Q: The target is the bacterial cell division protein BolA, with this sequence: MNPAADNPRMARIQAMLTQALAPTRLELVDDSHRHAGHAGARQGGHFTLRIAAPGFAGKRPLECHRMIYAALGELMQTDIHALSIDLLPDAAVDLE

The starting binder is a nanobody, numbered sequentially rather than by an antibody scheme: QLQLVESGGGLVQAGGSLRLSCTASGFSFLMGWFRQGPGKEREFVASILWDDGNTYYADSVKGRFTISRDNAKNTLYLQMNSLKSEDTAVYYCAAISGDRRPFSRDADGYDYWGKGTRVTVSS

Predicted complex (target, then binder):
């Protein structure tokens, strides 16, 4: 099984994003093992986030990223040392 | 290519203030300041997201340093107050690429770097 399923930082991140954004797609990967020798990895994790949410509809990518950082809040100061974000398409958001 | 040019470094007495500037040749979603002091590893100082005011600080500078940006001028600032001798360092401006929106407090998460500006705090 993916070790990310038992990671307390992963659980907190997923909970905050779910609570704030109600994402329709949410994929979170703990990349900390790729950075295990770095001093920053011990203070917090390295994550890759792929996400789609209804609130992103009609918004520019910059605004969507801002919404994600706002949702994560204090976790950006404590649990997240590095975060890569991919905004995913949402089938319910086809405006064209 | 994003180019970053720092300025504003110099010699200042402990307890004093100094403002650093970093002019960018274009847009970056996340910009920040790092520093490297004598005999120390390069460390995160502060970062700011574009246009929403979300800022992040190392614990050692909270309450003393303020990061800001002027998007019309593509300029990043670091206002440093209550300076201490341990703040002596070369300060680097850093920015992420525009293709992805990574956040990082590690130097290896940033794609573009200035040459640095030297700050010396005398006791």
């Amino acid at each position: 099984m993916n070790p990310a399923a038992d990671n307390p930082r992963m659980a907190r991140i997923q909970a905050m994003l779910t609570q704030a954004l109600a994402p329709t797609r949410l994929e979170l990967v703990d990349d900390s093992h790729r950075h295990a020798g770095h001093a920053g990895a011990r203070q917090g994790g390295h994550f890759t986030l792929r996400i789609a949410a209804p609130g992103f509809a009609g918004k520019r990518p910059l605004e969507c990223h801002r919404m994600i950082y706002a949702a994560l809040g204090e976790l950006m100061q404590t649990d997240i040392h590095a975060l890569s974000i991919d905004l995913l398409p949402d089938a319910a958001v086809d405006l064209e | 290519q994003l180019q970053l040019v720092e300025s504003g470094g110099g010699l200042v007495q402990a307890g004093g203030s100094l403002r650093l500037s970093c002019t960018a040749s274009g847009f970056s979603f996340l910009m920040g300041w790092f520093r490297q002091g004598p005999g120390k590893e390069r460390e995160f100082v502060a970062s700011i997201l574009w246009d929403d005011g979300n800022t992040y600080y190392a614990d050692s500078v909270k309450g003393r340093f303020t990061i800001s940006r002027d998007n019309a001028k593509n300029t990043l600032y670091l206002q440093m107050n209550s300076l201490k001798s341990e703040d002596t360092a070369v300060y680097y401006c850093a920015a992420i690429s525009g293709d992805r929106r990574p956040f990082s407090r590690d130097a290896d998460g940033y794609d573009y770097w200035g040459k640095g500006t030297r700050v010396t705090v005398s006791s």

Where on BolA does it sit?

A: The site spans a helical surface, including target L62, H65, Y69, M76 and Q77, and continues through the loop at I80 and H81 into the strand at A82 to S84. All the structures and binding effects here are computed predictions, not measurements.

Binder F27, F29 and W50 lie against target L62, while binder F29, L49 and F103 meet target Y69. In the nanobody's CDR3 loop, F103 and R105 form backbone-to-backbone hydrogen bonds with target L83 and H81, respectively.

Q: With that as the working design, should the Y56R mutant bind worse?

A: Yes, it is predicted to bind worse. Binder Y56 rests against target M76 and Q77, and the mutant cannot be placed reliably. A flexible, charged arginine may be a poor substitute for an aromatic ring beside methionine.

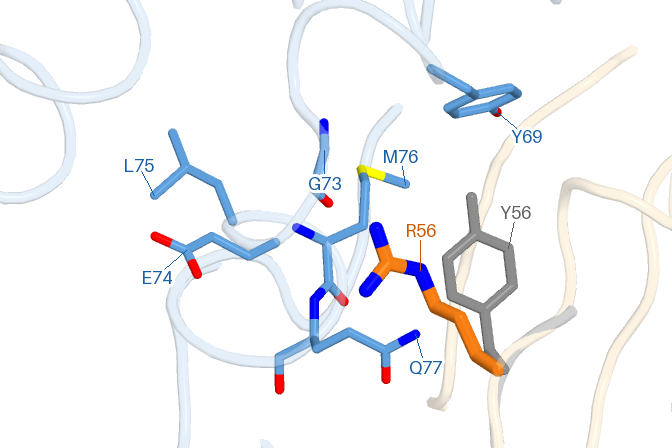
Y56R laid onto the earlier design's pose, with the old side chain gray, the new one orange and target residues, including M76 and Q77, blue. In every panel, a dashed line is a polar contact in that particular model; a bond that most other predictions lack is treated as absent in the text.

Q: Does R105Q strengthen binding?

A: No, predicted binding gets weaker. Binder R105 lies against target H81 and hydrogen-bonds to the backbone of target M76, Q77 and I80. The mutant's pose is uncertain, but the shorter, neutral glutamine probably cannot reproduce that network.

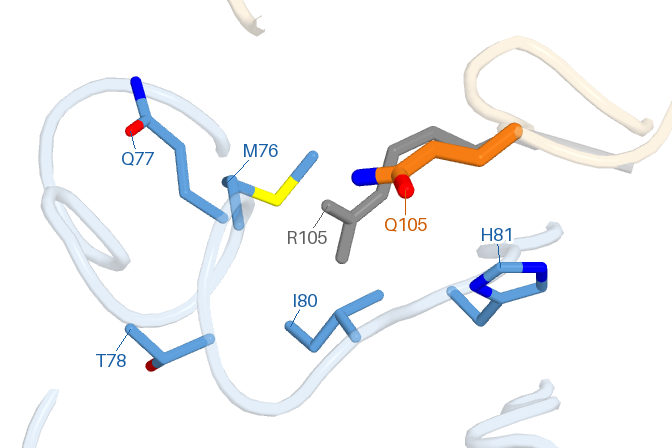
R105Q beside target M76, Q77, I80 and H81.

Q: Does S104N hurt binding?

A: Yes, it is expected to hurt. Binder S104 touches target A82, between the two binder residues that pair with the target's backbone. Asparagine may fit that spot poorly, though there is no dependable pose to confirm it.

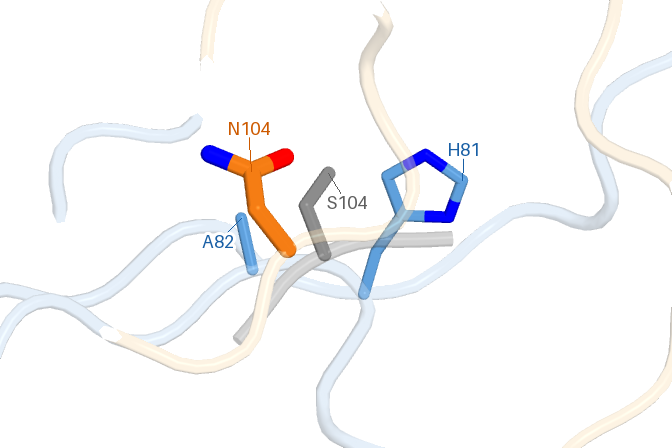
S104N with target H81 and A82.

Q: Should R101L bind worse than the working design?

A: No, it should bind about the same. Leucine keeps the arginine's contact with target H65 and the backbone hydrogen bond to target Y69, and it also reaches target L62. The positive charge appears dispensable, but the extra contact brings no clear gain, so the mutation is not kept.

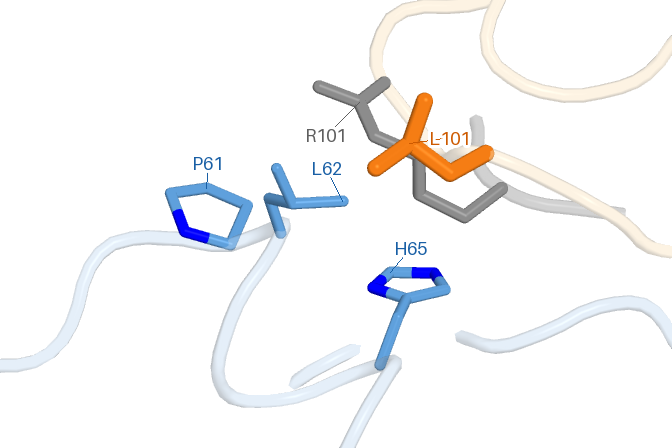
R101L near target P61, L62 and H65.

Q: Does D106H improve binding?

A: No, modelled binding stays about the same. Binder D106 hydrogen-bonds to target H46 and H81. Histidine keeps the bond to H46 and rests against both residues, which may offset the lost bond.

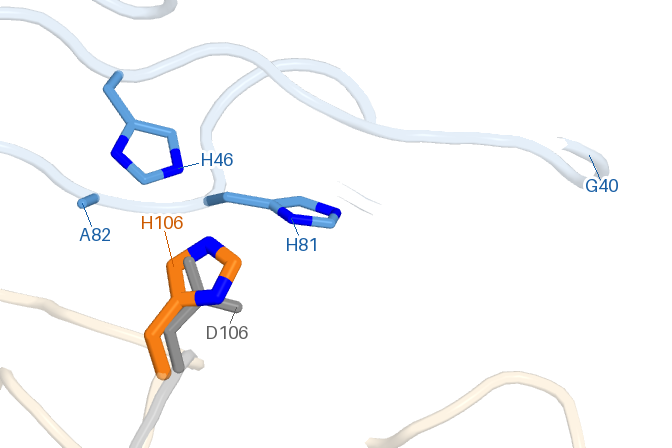
D106H with target H46 and H81.

Q: Is R101Q harmful?

A: No, computed binding is essentially unchanged. Glutamine makes no lasting contact with the target, whereas arginine meets target H65 and Y69. That suggests binder R101 contributes little overall.

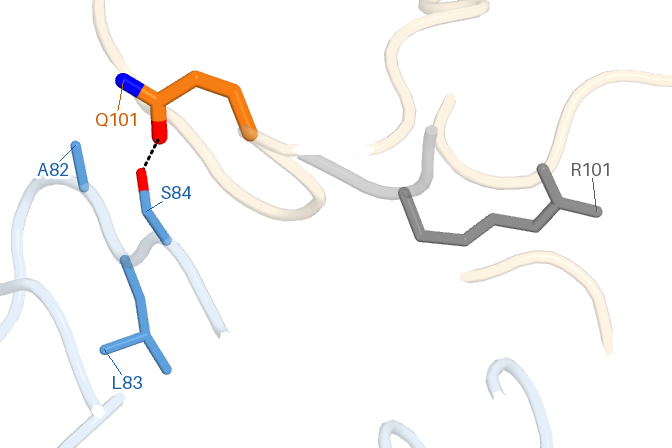
R101Q, with the old binder laid onto the new pose and target A82, L83 and S84 drawn.

Q: Would S104G bind worse than the working design?

A: Yes, the prediction is worse, with no reliable placement. Glycine removes the side chain at a position touching target A82 and may loosen the loop. Since asparagine also loses ground, serine seems to offer a suitable balance of size and backbone restraint.

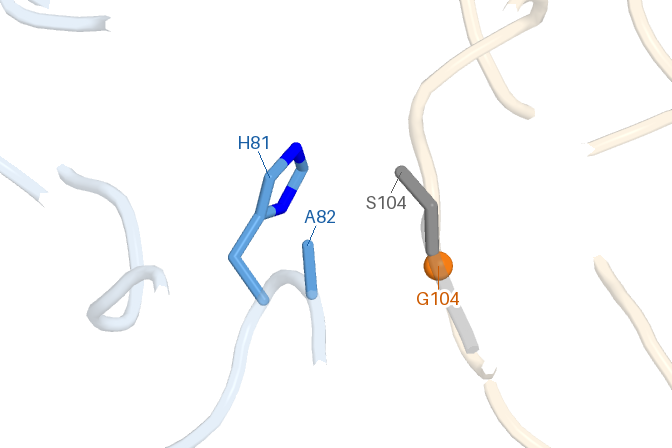
S104G beside target H81 and A82.

Q: Does R105S make binding stronger?

A: No, binding is predicted to be far weaker, and the pose is unresolved. Serine is probably much too short to replace arginine's hydrogen bonds to the backbone of target M76, Q77 and I80, and it offers little surface to target H81.

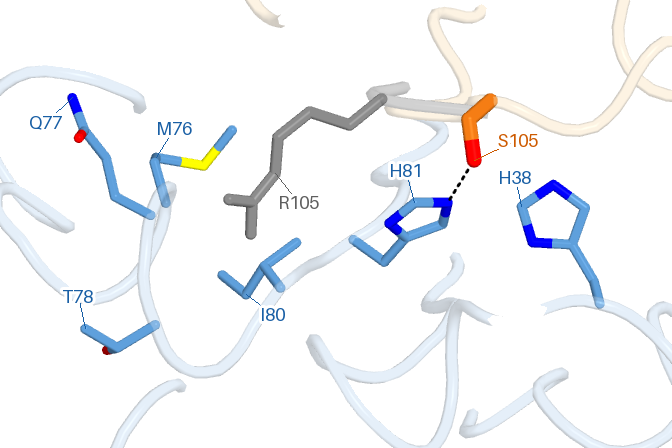
R105S with target M76, Q77, I80 and H81.

Q: Does G53D hurt?

A: No, predicted binding hardly changes. Binder G53 has no consistent target contact, and aspartate only grazes target R66. The charges are complementary, but so marginal an encounter apparently adds little.

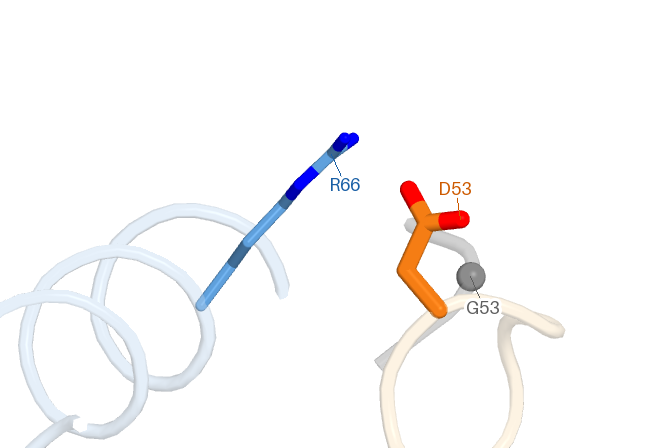
G53D and target R66.

Q: Should R105I bind less well than the working design?

A: Yes, it is expected to, and it yields no trustworthy pose. Isoleucine's side chain cannot donate hydrogen bonds to the target backbone. Together with glutamine and serine, it points to a need for arginine's combination of reach and donor groups.

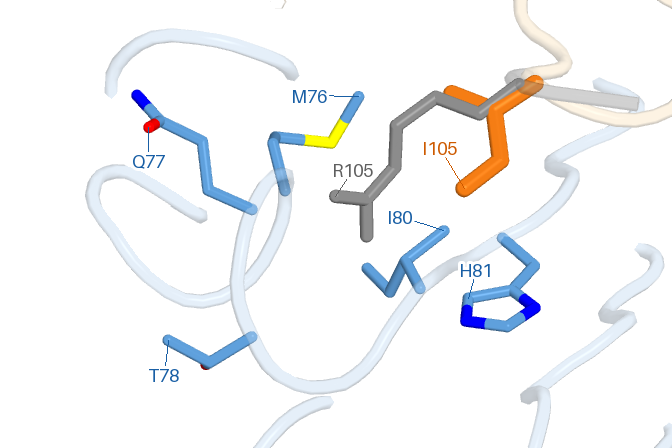
R105I near target M76, Q77, I80 and H81.

Q: Does L49Y strengthen binding?

A: No, modelled binding weakens. Binder L49 sits against target Y69, and with tyrosine the nanobody's placement becomes uncertain. The larger, stiffer side chain may not fit where leucine does.

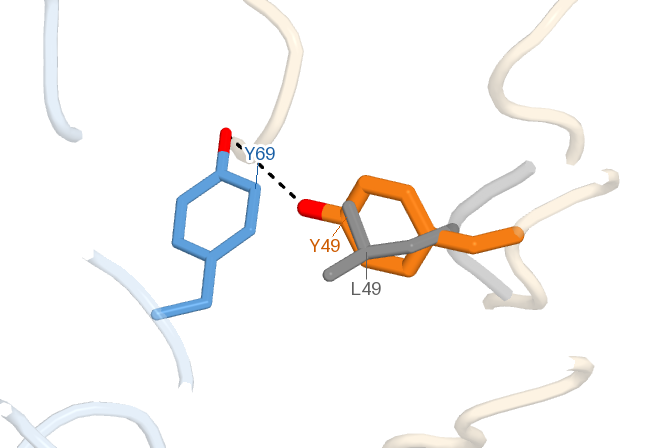
L49Y beside target Y69.

Q: Does D106T cost any binding?

A: No, predicted binding is essentially unchanged. Threonine touches target H81 but gives up aspartate's hydrogen bonds to target H46 and H81, and binder F29 loses contact with target Y69. Those hydrogen bonds therefore seem not to be essential.

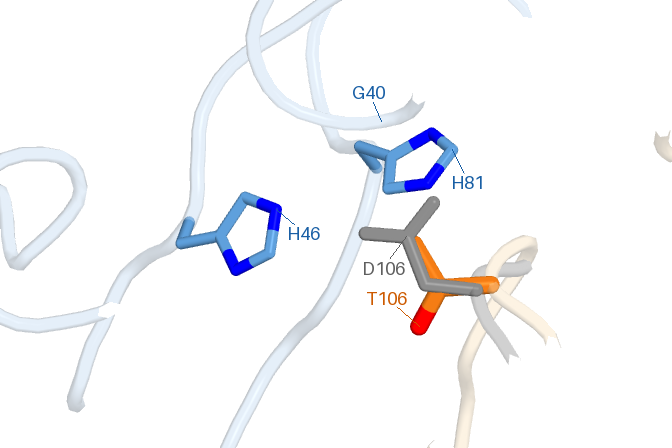
D106T with target G40, H46 and H81.

Q: Should L49W bind worse than the working design?

A: Yes, it is computed to bind worse, without a dependable pose. As with tyrosine, a bulky ring may crowd the place where leucine meets target Y69. The working design is still the starting sequence.

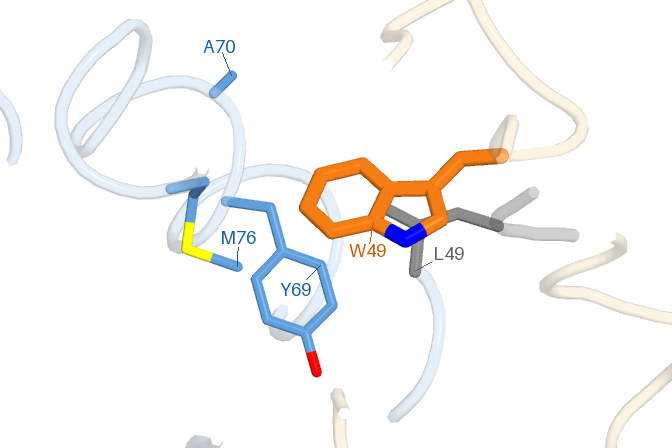
L49W near target Y69, A70 and M76.

Q: Does P102F strengthen binding?

A: Yes, it strengthens predicted binding and joins the working design. Binder P102 only brushes target Y69, L83 and S84, while phenylalanine lies along the target strand at A82, L83 and S84. The gain could come from that contact, from releasing proline's constraint on the backbone, or from both.

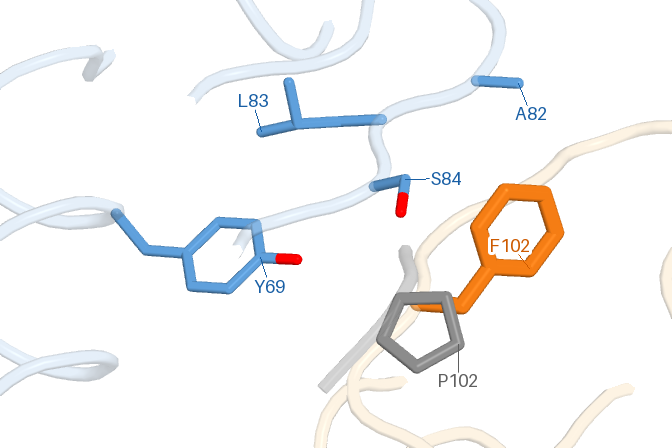
P102F with target Y69, A82, L83 and S84.

Q: On top of P102F, does R101Y hurt?

A: No, it is predicted to help, so the working design becomes R101Y/P102F. In this background arginine contacts target L62 and H65, and tyrosine extends that to target P61. Elsewhere, binder D106 gains packing against target H81, binder F103 loses contact with target A82, and binder R105 loses its bond to target I80.

A broad ring may cover this helix better than arginine, leucine or glutamine can. However, the leucine and glutamine mutants still carry binder P102, so the comparison is imperfect.

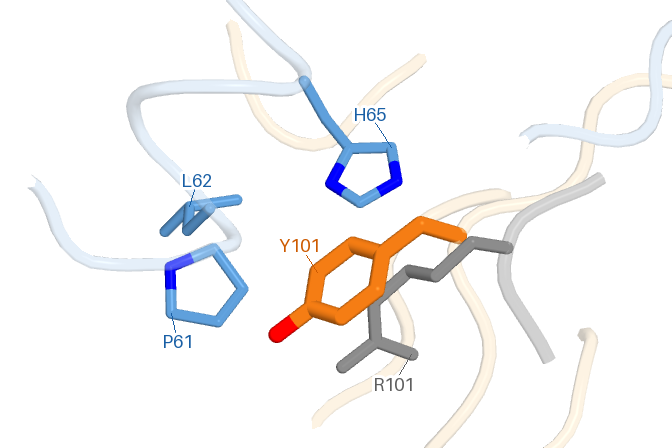
R101Y beside target P61, L62 and H65.

Q: Should adding L49R make that design bind worse?

A: Yes, far worse in the prediction, and the mutant has no reliable pose. Arginine would put a long, charged side chain where leucine meets the ring of target Y69. With tyrosine and tryptophan also disfavored, this position appears to need something compact and nonpolar.

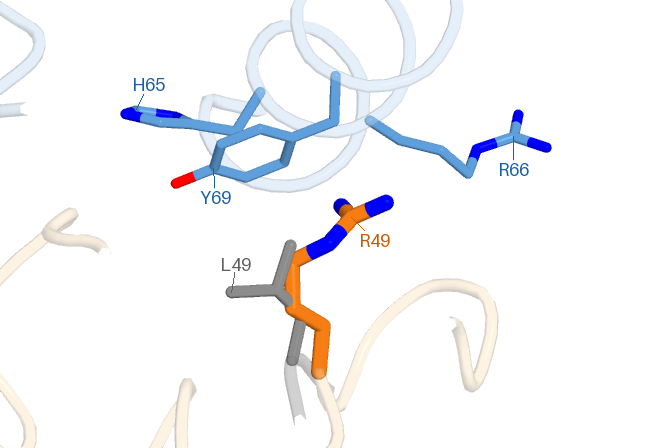
L49R with target H65, R66 and Y69.

Q: Does F102T improve binding?

A: Yes, predicted binding improves greatly, and threonine is carried forward. In the working design phenylalanine touches target L83 and S84, whereas threonine touches only S84, so the contacts do not explain the gain. One possibility is that threonine, which favors extended backbones, helps neighboring binder F103 pair with the target strand.

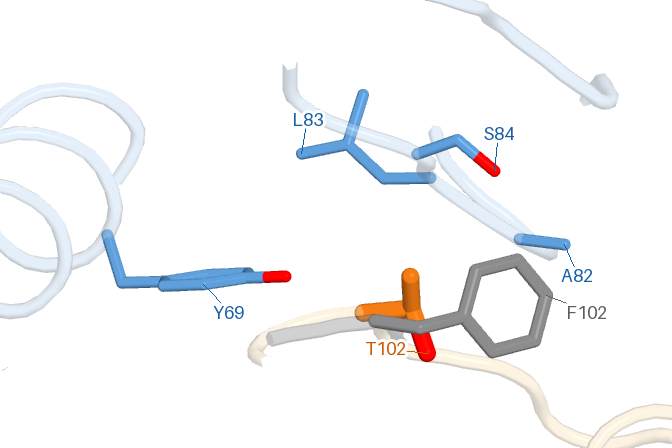
F102T near target Y69, A82, L83 and S84.

Q: Does F103I hurt binding?

A: Yes, it hurts modelled binding badly and is not kept. Isoleucine retains the contacts with target Y69 and M76 and the backbone pairing with target L83, but loses the contact with target H81 and the backbone hydrogen bond to Y69. Binder L49 also parts from target Y69, and binder D106 stops packing against target H81, although binder R105 regains its bond to target I80. The phenyl ring seems to organize its surroundings in a way that hydrophobicity alone cannot.

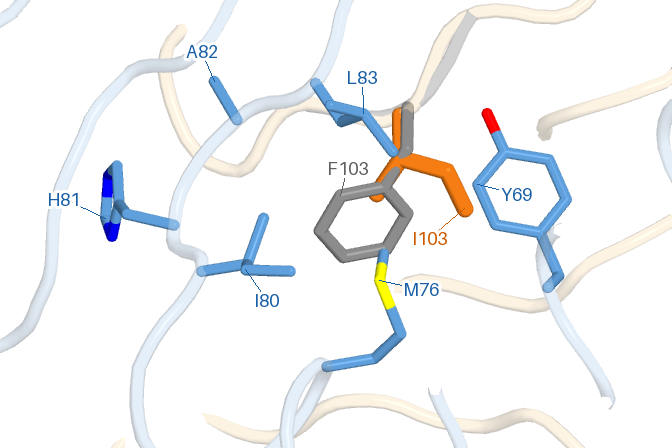
F103I among target Y69, M76, H81 and L83.

Q: Which design comes out best overall?

A: Relative to the start it is R101Y/P102T, predicted to bind far better and with a confidently modelled interface. Its sequence is: QLQLVESGGGLVQAGGSLRLSCTASGFSFLMGWFRQGPGKEREFVASILWDDGNTYYADSVKGRFTISRDNAKNTLYLQMNSLKSEDTAVYYCAAISGDRYTFSRDADGYDYWGKGTRVTVSS

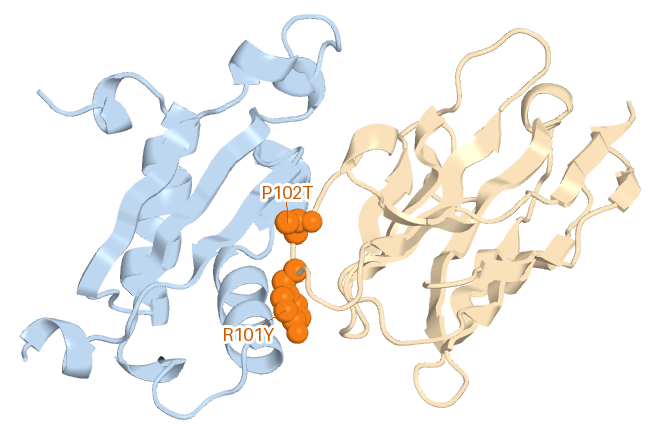
The whole final complex, with the target pale blue, the binder pale orange and the side chains changed by R101Y/P102T as orange spheres.

Q: What does BolA want from a binder, then?

A: The predictions favor a loop that pairs its backbone with target H81 and L83, anchored by binder F103 and R105. Position 103 suits an aromatic ring against target Y69, M76 and H81, and position 105 suits arginine reaching the target backbone at M76. Around them, the favored binder residues are serine at 104, threonine at 102 beside target S84, and tyrosine at 101 across target P61, L62 and H65.

Outside that loop, they favor binder L49 against target Y69 and binder Y56 against target M76 and Q77. The final model also has binder F29 and W50 on target L62 and a salt bridge from binder D51 to target R66, though no mutation tests these.

Binder positions 53 and 106 tolerate the substitutions tried, without benefit. The predictions argue against bulky rings or arginine at 49, arginine at 56, proline at 102, isoleucine at 103, glycine or asparagine at 104, and shorter replacements for arginine at 105.